Student: The target is bacterial 7-carboxy-7-deazaguanine synthase.

Target sequence: MSLRICEIFKSIQGESTFAGRPCVFVRLVGCNLRCAWCDTAYSHEGGEDLSAEAVLARIDALGGGLPHMLVEFTGGEPLLQPEAVALANRLARDGRTVLVETNGSLDISALHPDVAAIVDMKGPSSGESAKMDTENLERLRARDEVKFVIADRLDWERMLCLLPRIDARRNPVNLSPVPGILAAADLARWMLDADLDARLNLQLHKHIWPAEARGV

Starting minibinder: MSQEEFDAKMAELMALYRNEPHTARMMQYIHAYGRKQGTAQAEALAHEGIAALVYRAVKRLGRDSPQSREALRLLREMGIGETYERIRARKDAR

In silico complex, binder last:
């Protein structure tokens, strides 16, 4: 049993309703998508193969067993690696607060209900919207959240078609403007004008660390 | 069904929700997206969004209410009936 790992590091969660909390990130190698706005393209190849026990040991060395510490599986795409799913599920069953960030193209049902899946729904500007498994919106569990990255009006309009399928009182909807492309103020105005039950999801970590930093 | 016939039924559907302006406004946005894009994929997304809005209203009002029965009749006439039942079955199974 092995996982293909790009990096394991401790930092601050910058997004979702978990924003601001300390988190151990486990970044997996490999993705089935080539999104135009991907800021982790370096995780598509390379890395090292580690046993689940070796990954857990590194998580724990970084404080991943502390009651307040988040553990997040991200990448690449974690759902491509059954061993990553198994480890995430094991840690959630053991009582840890576990997040999985997923690109939305794969069925989330393999994740244990106590895992918080942060499910992206890629818009047309990503070049990958046709590959989204929008049936995931009917598979959301109590801890799950949905993320929409918005570059332009077309992304916004497509998001509006998907939004009725999400009960925002149960599953938070996070809207993120693409940095440098859509001003946060413009997205906020669109949200207010539409009376949207959604959150403006600014990436806190980009205000803490240098933009070119990795492993943070 | 012609585009004109579909648009007329869409207007009837939105009129059922005239006292729920957020729902009617969302239906308007979603319908406009499907028309603007004109692709089968965009149309399918629009139909799913409209069906989901109706599902939420039916859940709130009850399937046997006059508004719900009329909304469901309109969805069937618009060719969205199977989409609605697919969404309902998935959401009810949760």
């Amino acid at each position: 049993m092995s996982l293909r790992i790009c990096e394991i590091f401790k930092s601050i969660q910058g997004e979702s309703t978990f924003a601001g909390r300390p988190c151990v990130f486990v970044r997996l190698v490999g993705c089935n998508l080539r999104c135009a706005w991907c800021d982790t393209a370096y995780s598509h190849e390379g890395g090292e193969d580690l046993s689940a026990e070796a990954v857990l040991a590194r998580i724990d060395a970084l404080g991943g067993g502390l009651p307040h510490m988040l553990v997040e599986f991200t990448g690449g795409e974690p759902l491509l690696q059954p061993e990553a799913v198994a480890l995430a599920n094991r840690l959630a069953r053991d009582g840890r607060t576990v997040l999985v960030e997923t690109n939305g193209s794969l069925d989330i049902s393999a994740l244990h209900p106590d895992v918080a899946a942060i499910v992206d729904m890629k818009g047309p500007s990503s070049g990958e919207s046709a590959k989204m498994d929008t049936e995931n919106l009917e598979r959301l569990r109590a801890r799950d959240e949905v993320k929409f990255v918005i570059a332009d009006r077309l992304d916004w309009e497509r998001m509006l078609c998907l939004l009725p399928r999400i009960d925002a009182r149960r599953n938070p909807v996070n809207l993120s403007p693409v940095p440098g492309i859509l001003a946060a103020a413009d997205l906020a105005r669109w949200m207010l004008d539409a009376d949207l039950d959604a959150r403006l999801n600014l990436q806190l970590h980009k205000h803490i660390w240098p933009a070119e930093a990795r492993g943070v | 069904m012609s585009q004109e016939e579909f648009d007329a039924k869409m207007a009837e559907l939105m009129a059922l929700y005239r006292n729920e302006p957020h729902t009617a406004r969302m239906m308007q946005y979603i319908h406009a997206y499907g028309r603007k894009q004109g692709t089968a994929q965009a149309e399918a997304l629009a139909h799913e969004g409209i069906a989901a809005l109706v599902y939420r209203a039916v859940k709130r009002l009850g399937r046997d209410s006059p508004q719900s029965r009329e909304a469901l009749r309109l969805l069937r006439e618009m060719g969205i009936g199977e989409t609605y039942e697919r969404i309902r079955a998935r959401k009810d199974a949760r």

Tutor: All structures and binding effects discussed here are predicted by computer rather than measured in a laboratory.

Student: With the starting binder as the reference, what does Y29H/Y33D do?

Tutor: It is predicted to diminish binding sharply. In the reference, these helix 2 tyrosines lie against the target, Y29 on L160 and Y33 across E157, R158 and C161. The mutant cannot be placed reliably. Losing a broad ring and bringing an acid near E157 may both hurt.

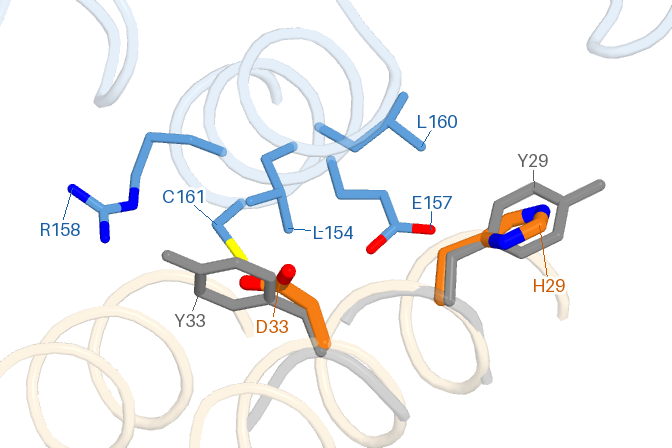
Y29H/Y33D beside target L154, E157, R158, L160 and C161, with old side chains gray, new ones orange and target residues blue. The close-ups each come from a single predicted structure, whose polar contacts are dashed; the discussion ignores those that don't recur across predictions.

Student: What about R25Q/R90K?

Tutor: Predicted binding is about unchanged, so the reference stays. In helix 2, R25 pairs with target D195, whereas Q25 only grazes A194. In helix 5, K90 keeps arginine's salt bridge to target E135 and its contact with E138. The D195 bridge appears dispensable.

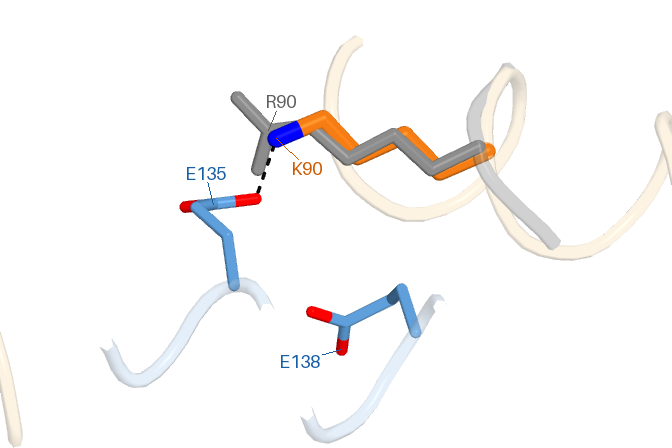
R90K beside target E135 and E138.

Student: How does Y29I/A52I fare?

Tutor: It comes out far behind in the prediction. I29 still meets target L160, and I52, in helix 3, still rests on P164 and R165. Binder L45 and R56 gain contacts, but R25 loses its salt bridge and K91 its hydrogen bond to target R165. The branched side chains may shift the fit, though the contacts hardly explain so large a drop.

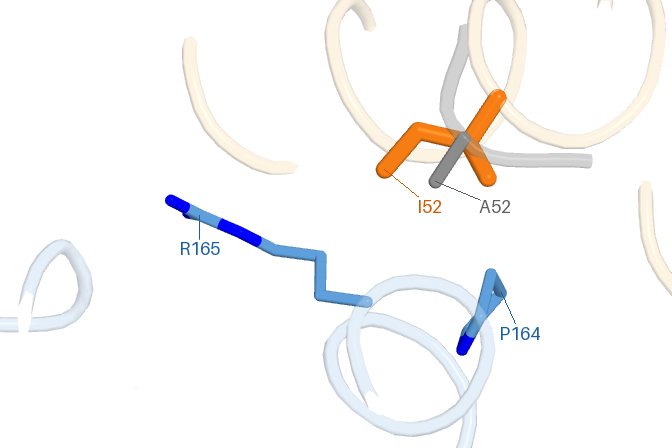
A52I beside target P164 and R165.

Student: And Y33F/K36Y, both in helix 2?

Tutor: This design is a poorer predicted binder. F33 retains the tyrosine's contacts and adds target L154. K36, however, forms a salt bridge with target E157, while Y36 finds no lasting partner. Losing that charge pair is a plausible cost.

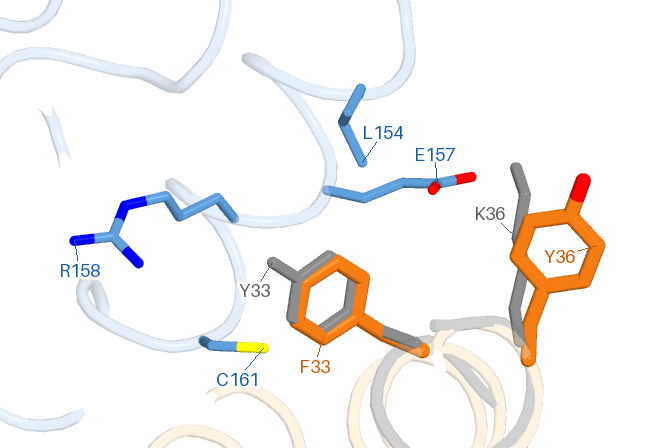
Y33F/K36Y beside target L154, E157, R158 and C161.

Student: What happens with L45Q/R90K?

Tutor: The pair is predicted to diminish binding. L45, in helix 3, sits against target R158, but glutamine only brushes R158 and C161. Since K90 preserves the contacts at its position, the loss probably reflects looser nonpolar packing at 45.

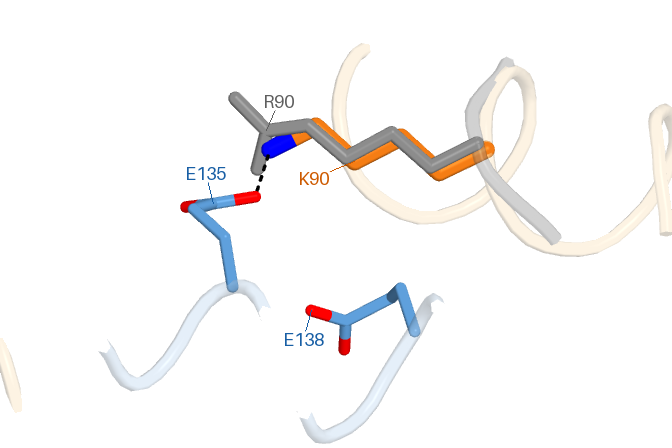
R90K with target E135 and E138.

Student: What does Q37F/K91D do?

Tutor: It makes a much poorer predicted binder. F37, in helix 2, turns a glancing contact with target L154 into a fuller one. In helix 5, K91 leans on target E138 and R165 and hydrogen-bonds to the R165 backbone, all of which D91 gives up. A short acid may be unwelcome near E138.

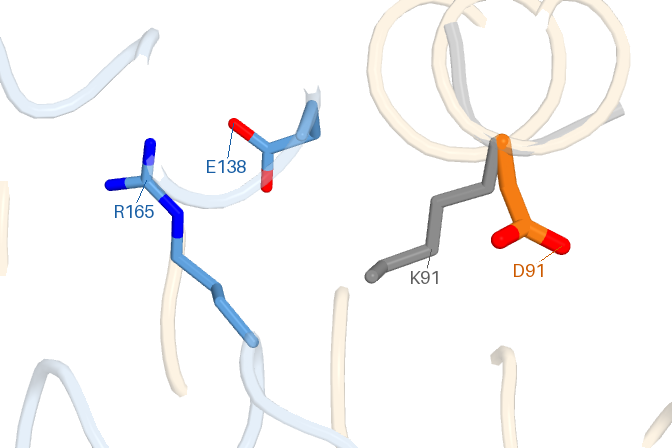
K91D beside target E138 and R165.

Student: How about K36N/L45Q?

Tutor: The prediction puts it far behind. Short, neutral N36 loses the bridge to target E157, Q45 loosens the contact with target R158, and binder M26 comes off target L160. Weakening the hold of both helices on one target helix may compound the damage.

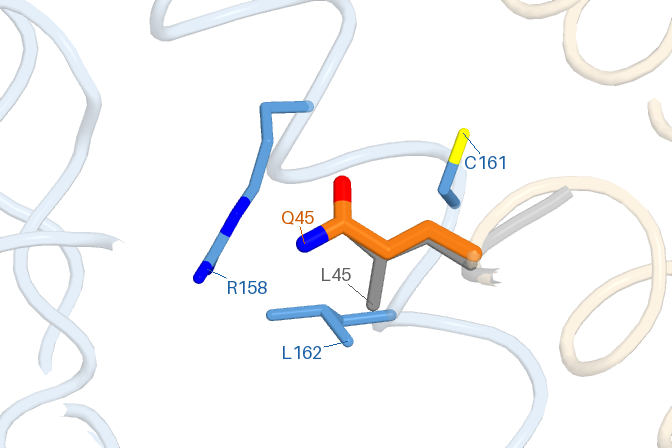
L45Q beside target R158, C161 and L162.

Student: And Y33Q/L53I?

Tutor: These mutations are predicted to diminish binding greatly. In the reference, Y33 covers target E157, R158 and C161, while L53, in helix 3, meets target P164. No dependable bound arrangement emerges for the mutant. This again suggests that the ring at 33 matters, although L53I may contribute.

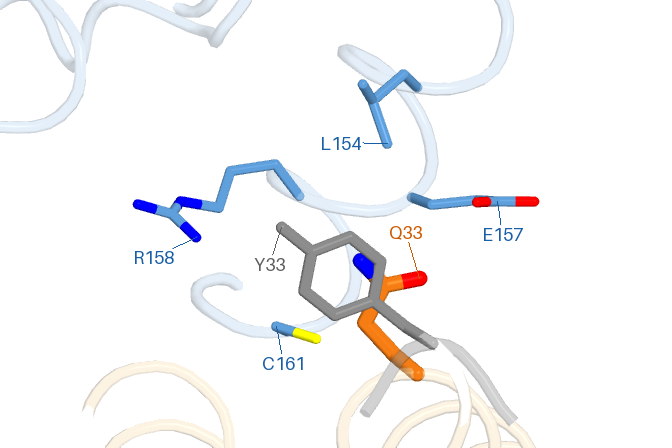
Y33Q beside target L154, E157, R158 and C161.

Student: What comes of K36V/A46L?

Tutor: It is a far poorer predicted binder. Valine cannot replace the salt bridge to target E157. In helix 3, A46 skims target C161, yet the larger leucine makes no stable contact. Each design lacking K36 has fallen behind, which points to its charge, though always alongside another mutation.

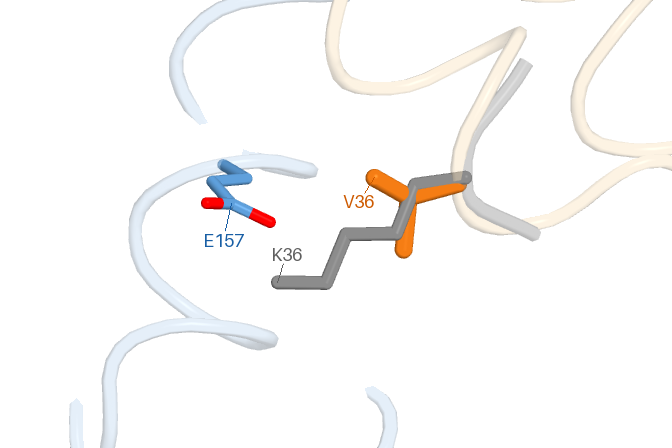
K36V beside target E157.

Student: How does H22L/R56K compare?

Tutor: It comes out about level in the prediction and is not kept. In helix 2, L22 settles against target D195, which histidine scarcely reaches. In helix 3, K56 replaces arginine's faint contacts with packing on target P164 and hydrogen bonds to the P164 and I166 backbone. Extra contacts do not guarantee a gain.

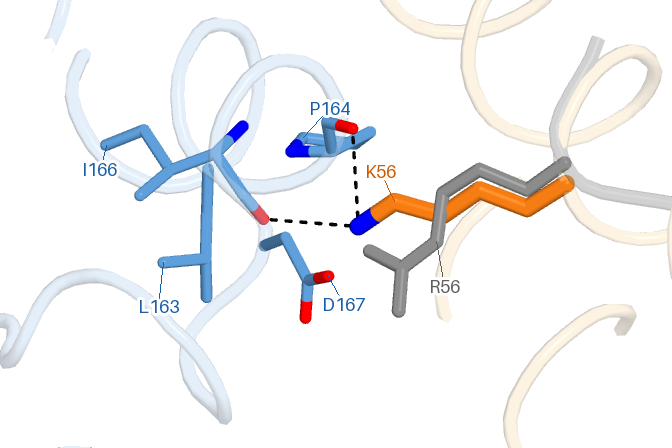
R56K beside target L163, P164, I166 and D167.

Student: What about E48Y/G49M, in helix 3?

Tutor: That design falls far behind in the prediction. In the reference, E48 forms a salt bridge with target R165, and G49 lies just within reach of C161 and P164. The mutant's placement is uncertain, but tyrosine removes the charge, and methionine may crowd a spot where glycine fits.

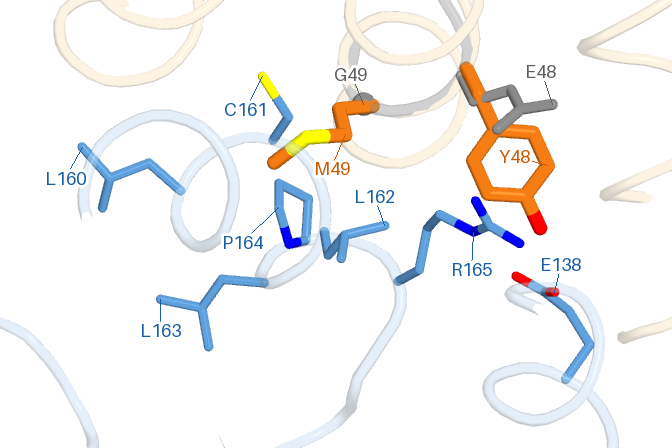
E48Y/G49M laid onto the reference pose, with target E138, C161, P164 and R165 among the residues drawn.

Student: What does R90K/K91M do?

Tutor: It is predicted to boost binding and becomes the reference. K90 keeps the bridge to target E135 and lies against both E135 and E138. M91 loses lysine's backbone hydrogen bond and only brushes target E138, P164 and R165. Elsewhere, binder L45 gains target C161 and L162, and R56 bonds to the P164 backbone, although binder E48 packs less against R165. A subtle reseating of helix 3 may explain the gain, but neither mutation can be credited alone.

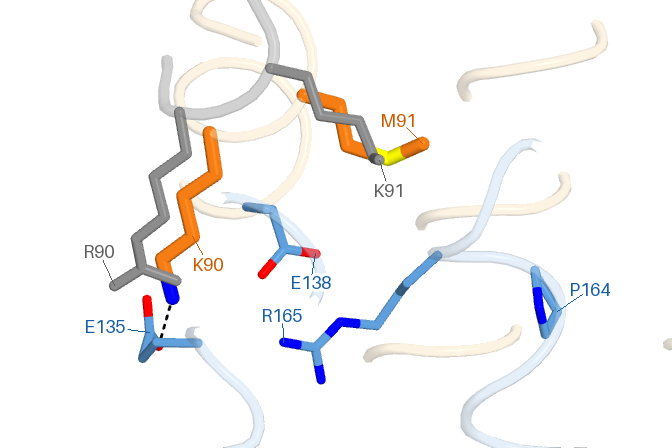
R90K/K91M beside target E135, E138, P164 and R165.

Student: On that reference, how does Y29N/Q41E fare?

Tutor: It is a better predicted binder, and both mutations carry forward into the reference. In helix 3, Q41 has no consistent partner, whereas E41 forms a salt bridge with target R158. The smaller N29 still meets target L160, and binder M26 now reaches P164. The new charge pair is an appealing explanation, though the change at 29 may also help.

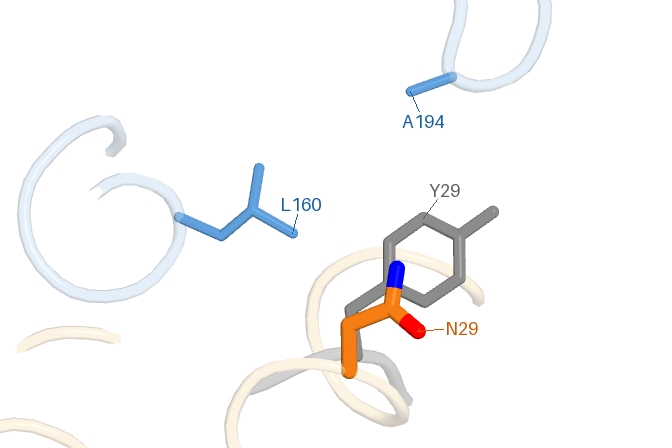
Y29N beside target L160 and A194.

Student: And Y33F/K90R?

Tutor: Predicted binding hardly moves, so the reference stands. F33 covers target L154, E157, R158 and C161 just as tyrosine does, suggesting that the hydroxyl adds little. R90 adds a bridge to target E138 but also approaches the positive R165, and these effects may cancel.

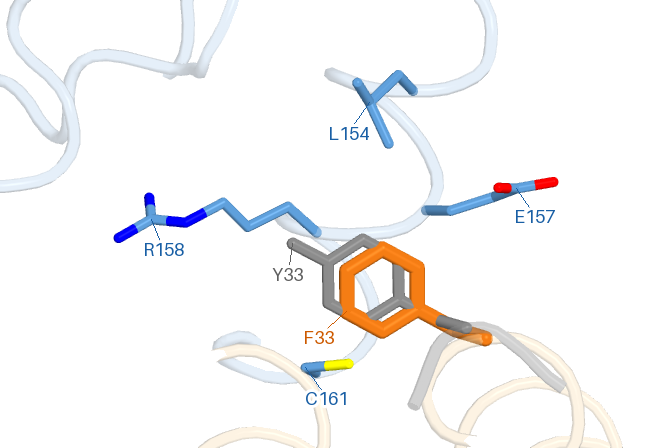
Y33F beside target L154, E157, R158 and C161.

Student: What about Y33F/R56K?

Tutor: It roughly ties in the prediction and is not adopted. The ring at 33 keeps its partners, and K56 donates hydrogen bonds to the target backbone at P164 and I166, as R56 now does. Binder M91 gains contact with target R165, without evident benefit.

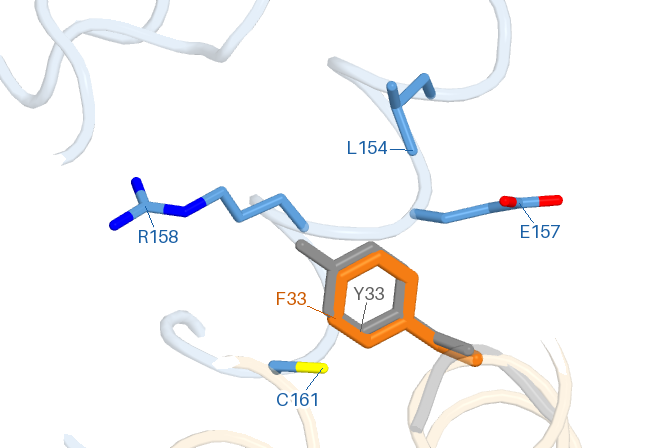
Y33F with target L154, E157, R158 and C161.

Student: How does M26F/Y33F do?

Tutor: It comes out behind in the prediction. In helix 2, F26 keeps methionine's contacts with target L160 and P164 and adds L163, while the binder's terminal R94 loses a hydrogen bond to target N171. F33 keeps its contacts and is tolerated in the previous two designs, so suspicion falls on the rigid ring at 26.

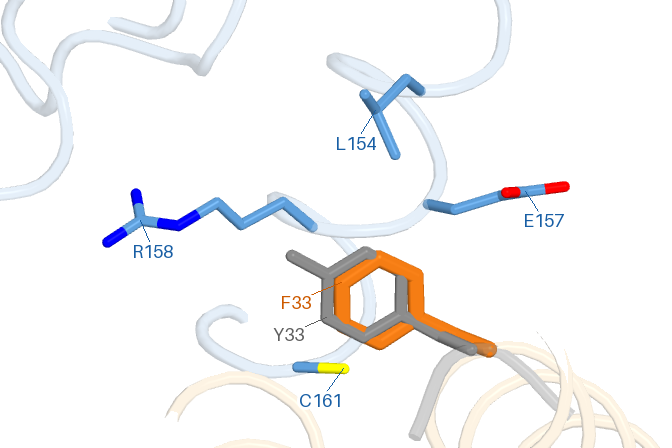
Y33F near target L154, E157, R158 and C161.

Student: Which design is best overall?

Tutor: The one carrying Y29N/Q41E/R90K/K91M. It is a far better predicted binder than the start, with a confidently modelled interface.

Its sequence: MSQEEFDAKMAELMALYRNEPHTARMMQNIHAYGRKQGTAEAEALAHEGIAALVYRAVKRLGRDSPQSREALRLLREMGIGETYERIRAKMDAR

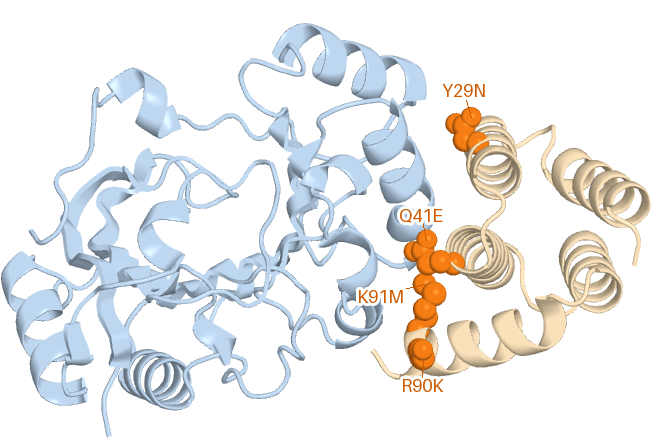
The final complex, with the target pale blue, the binder pale orange and the Y29N/Q41E/R90K/K91M side chains as orange spheres.

Student: So what does this target want from a binder?

Tutor: The predictions favor a nonpolar center ringed by complementary charges. Binder M26, I30, A52 and L53 cover the target patch around L160, C161 and P164. An aromatic ring at 33 spans target L154, E157, R158 and C161, with leucine at 45 also against R158.

Around that center, they favor lysine at 36 for target E157, glutamates at 41 and 48 for target R158 and R165, and lysine or arginine at 90 for target E135. Either basic residue at 56 can bond to the target backbone. Asparagine at 29 and methionine at 91 are accommodated, so neither the original ring nor the original charge appears essential there.

They disfavor designs that remove the ring at 33 or the charge at 36 or 48, put glutamine at 45 or aspartate at 91, or add bulk at 26, 49 or 52. Because the mutations come in pairs, each of these preferences remains an inference.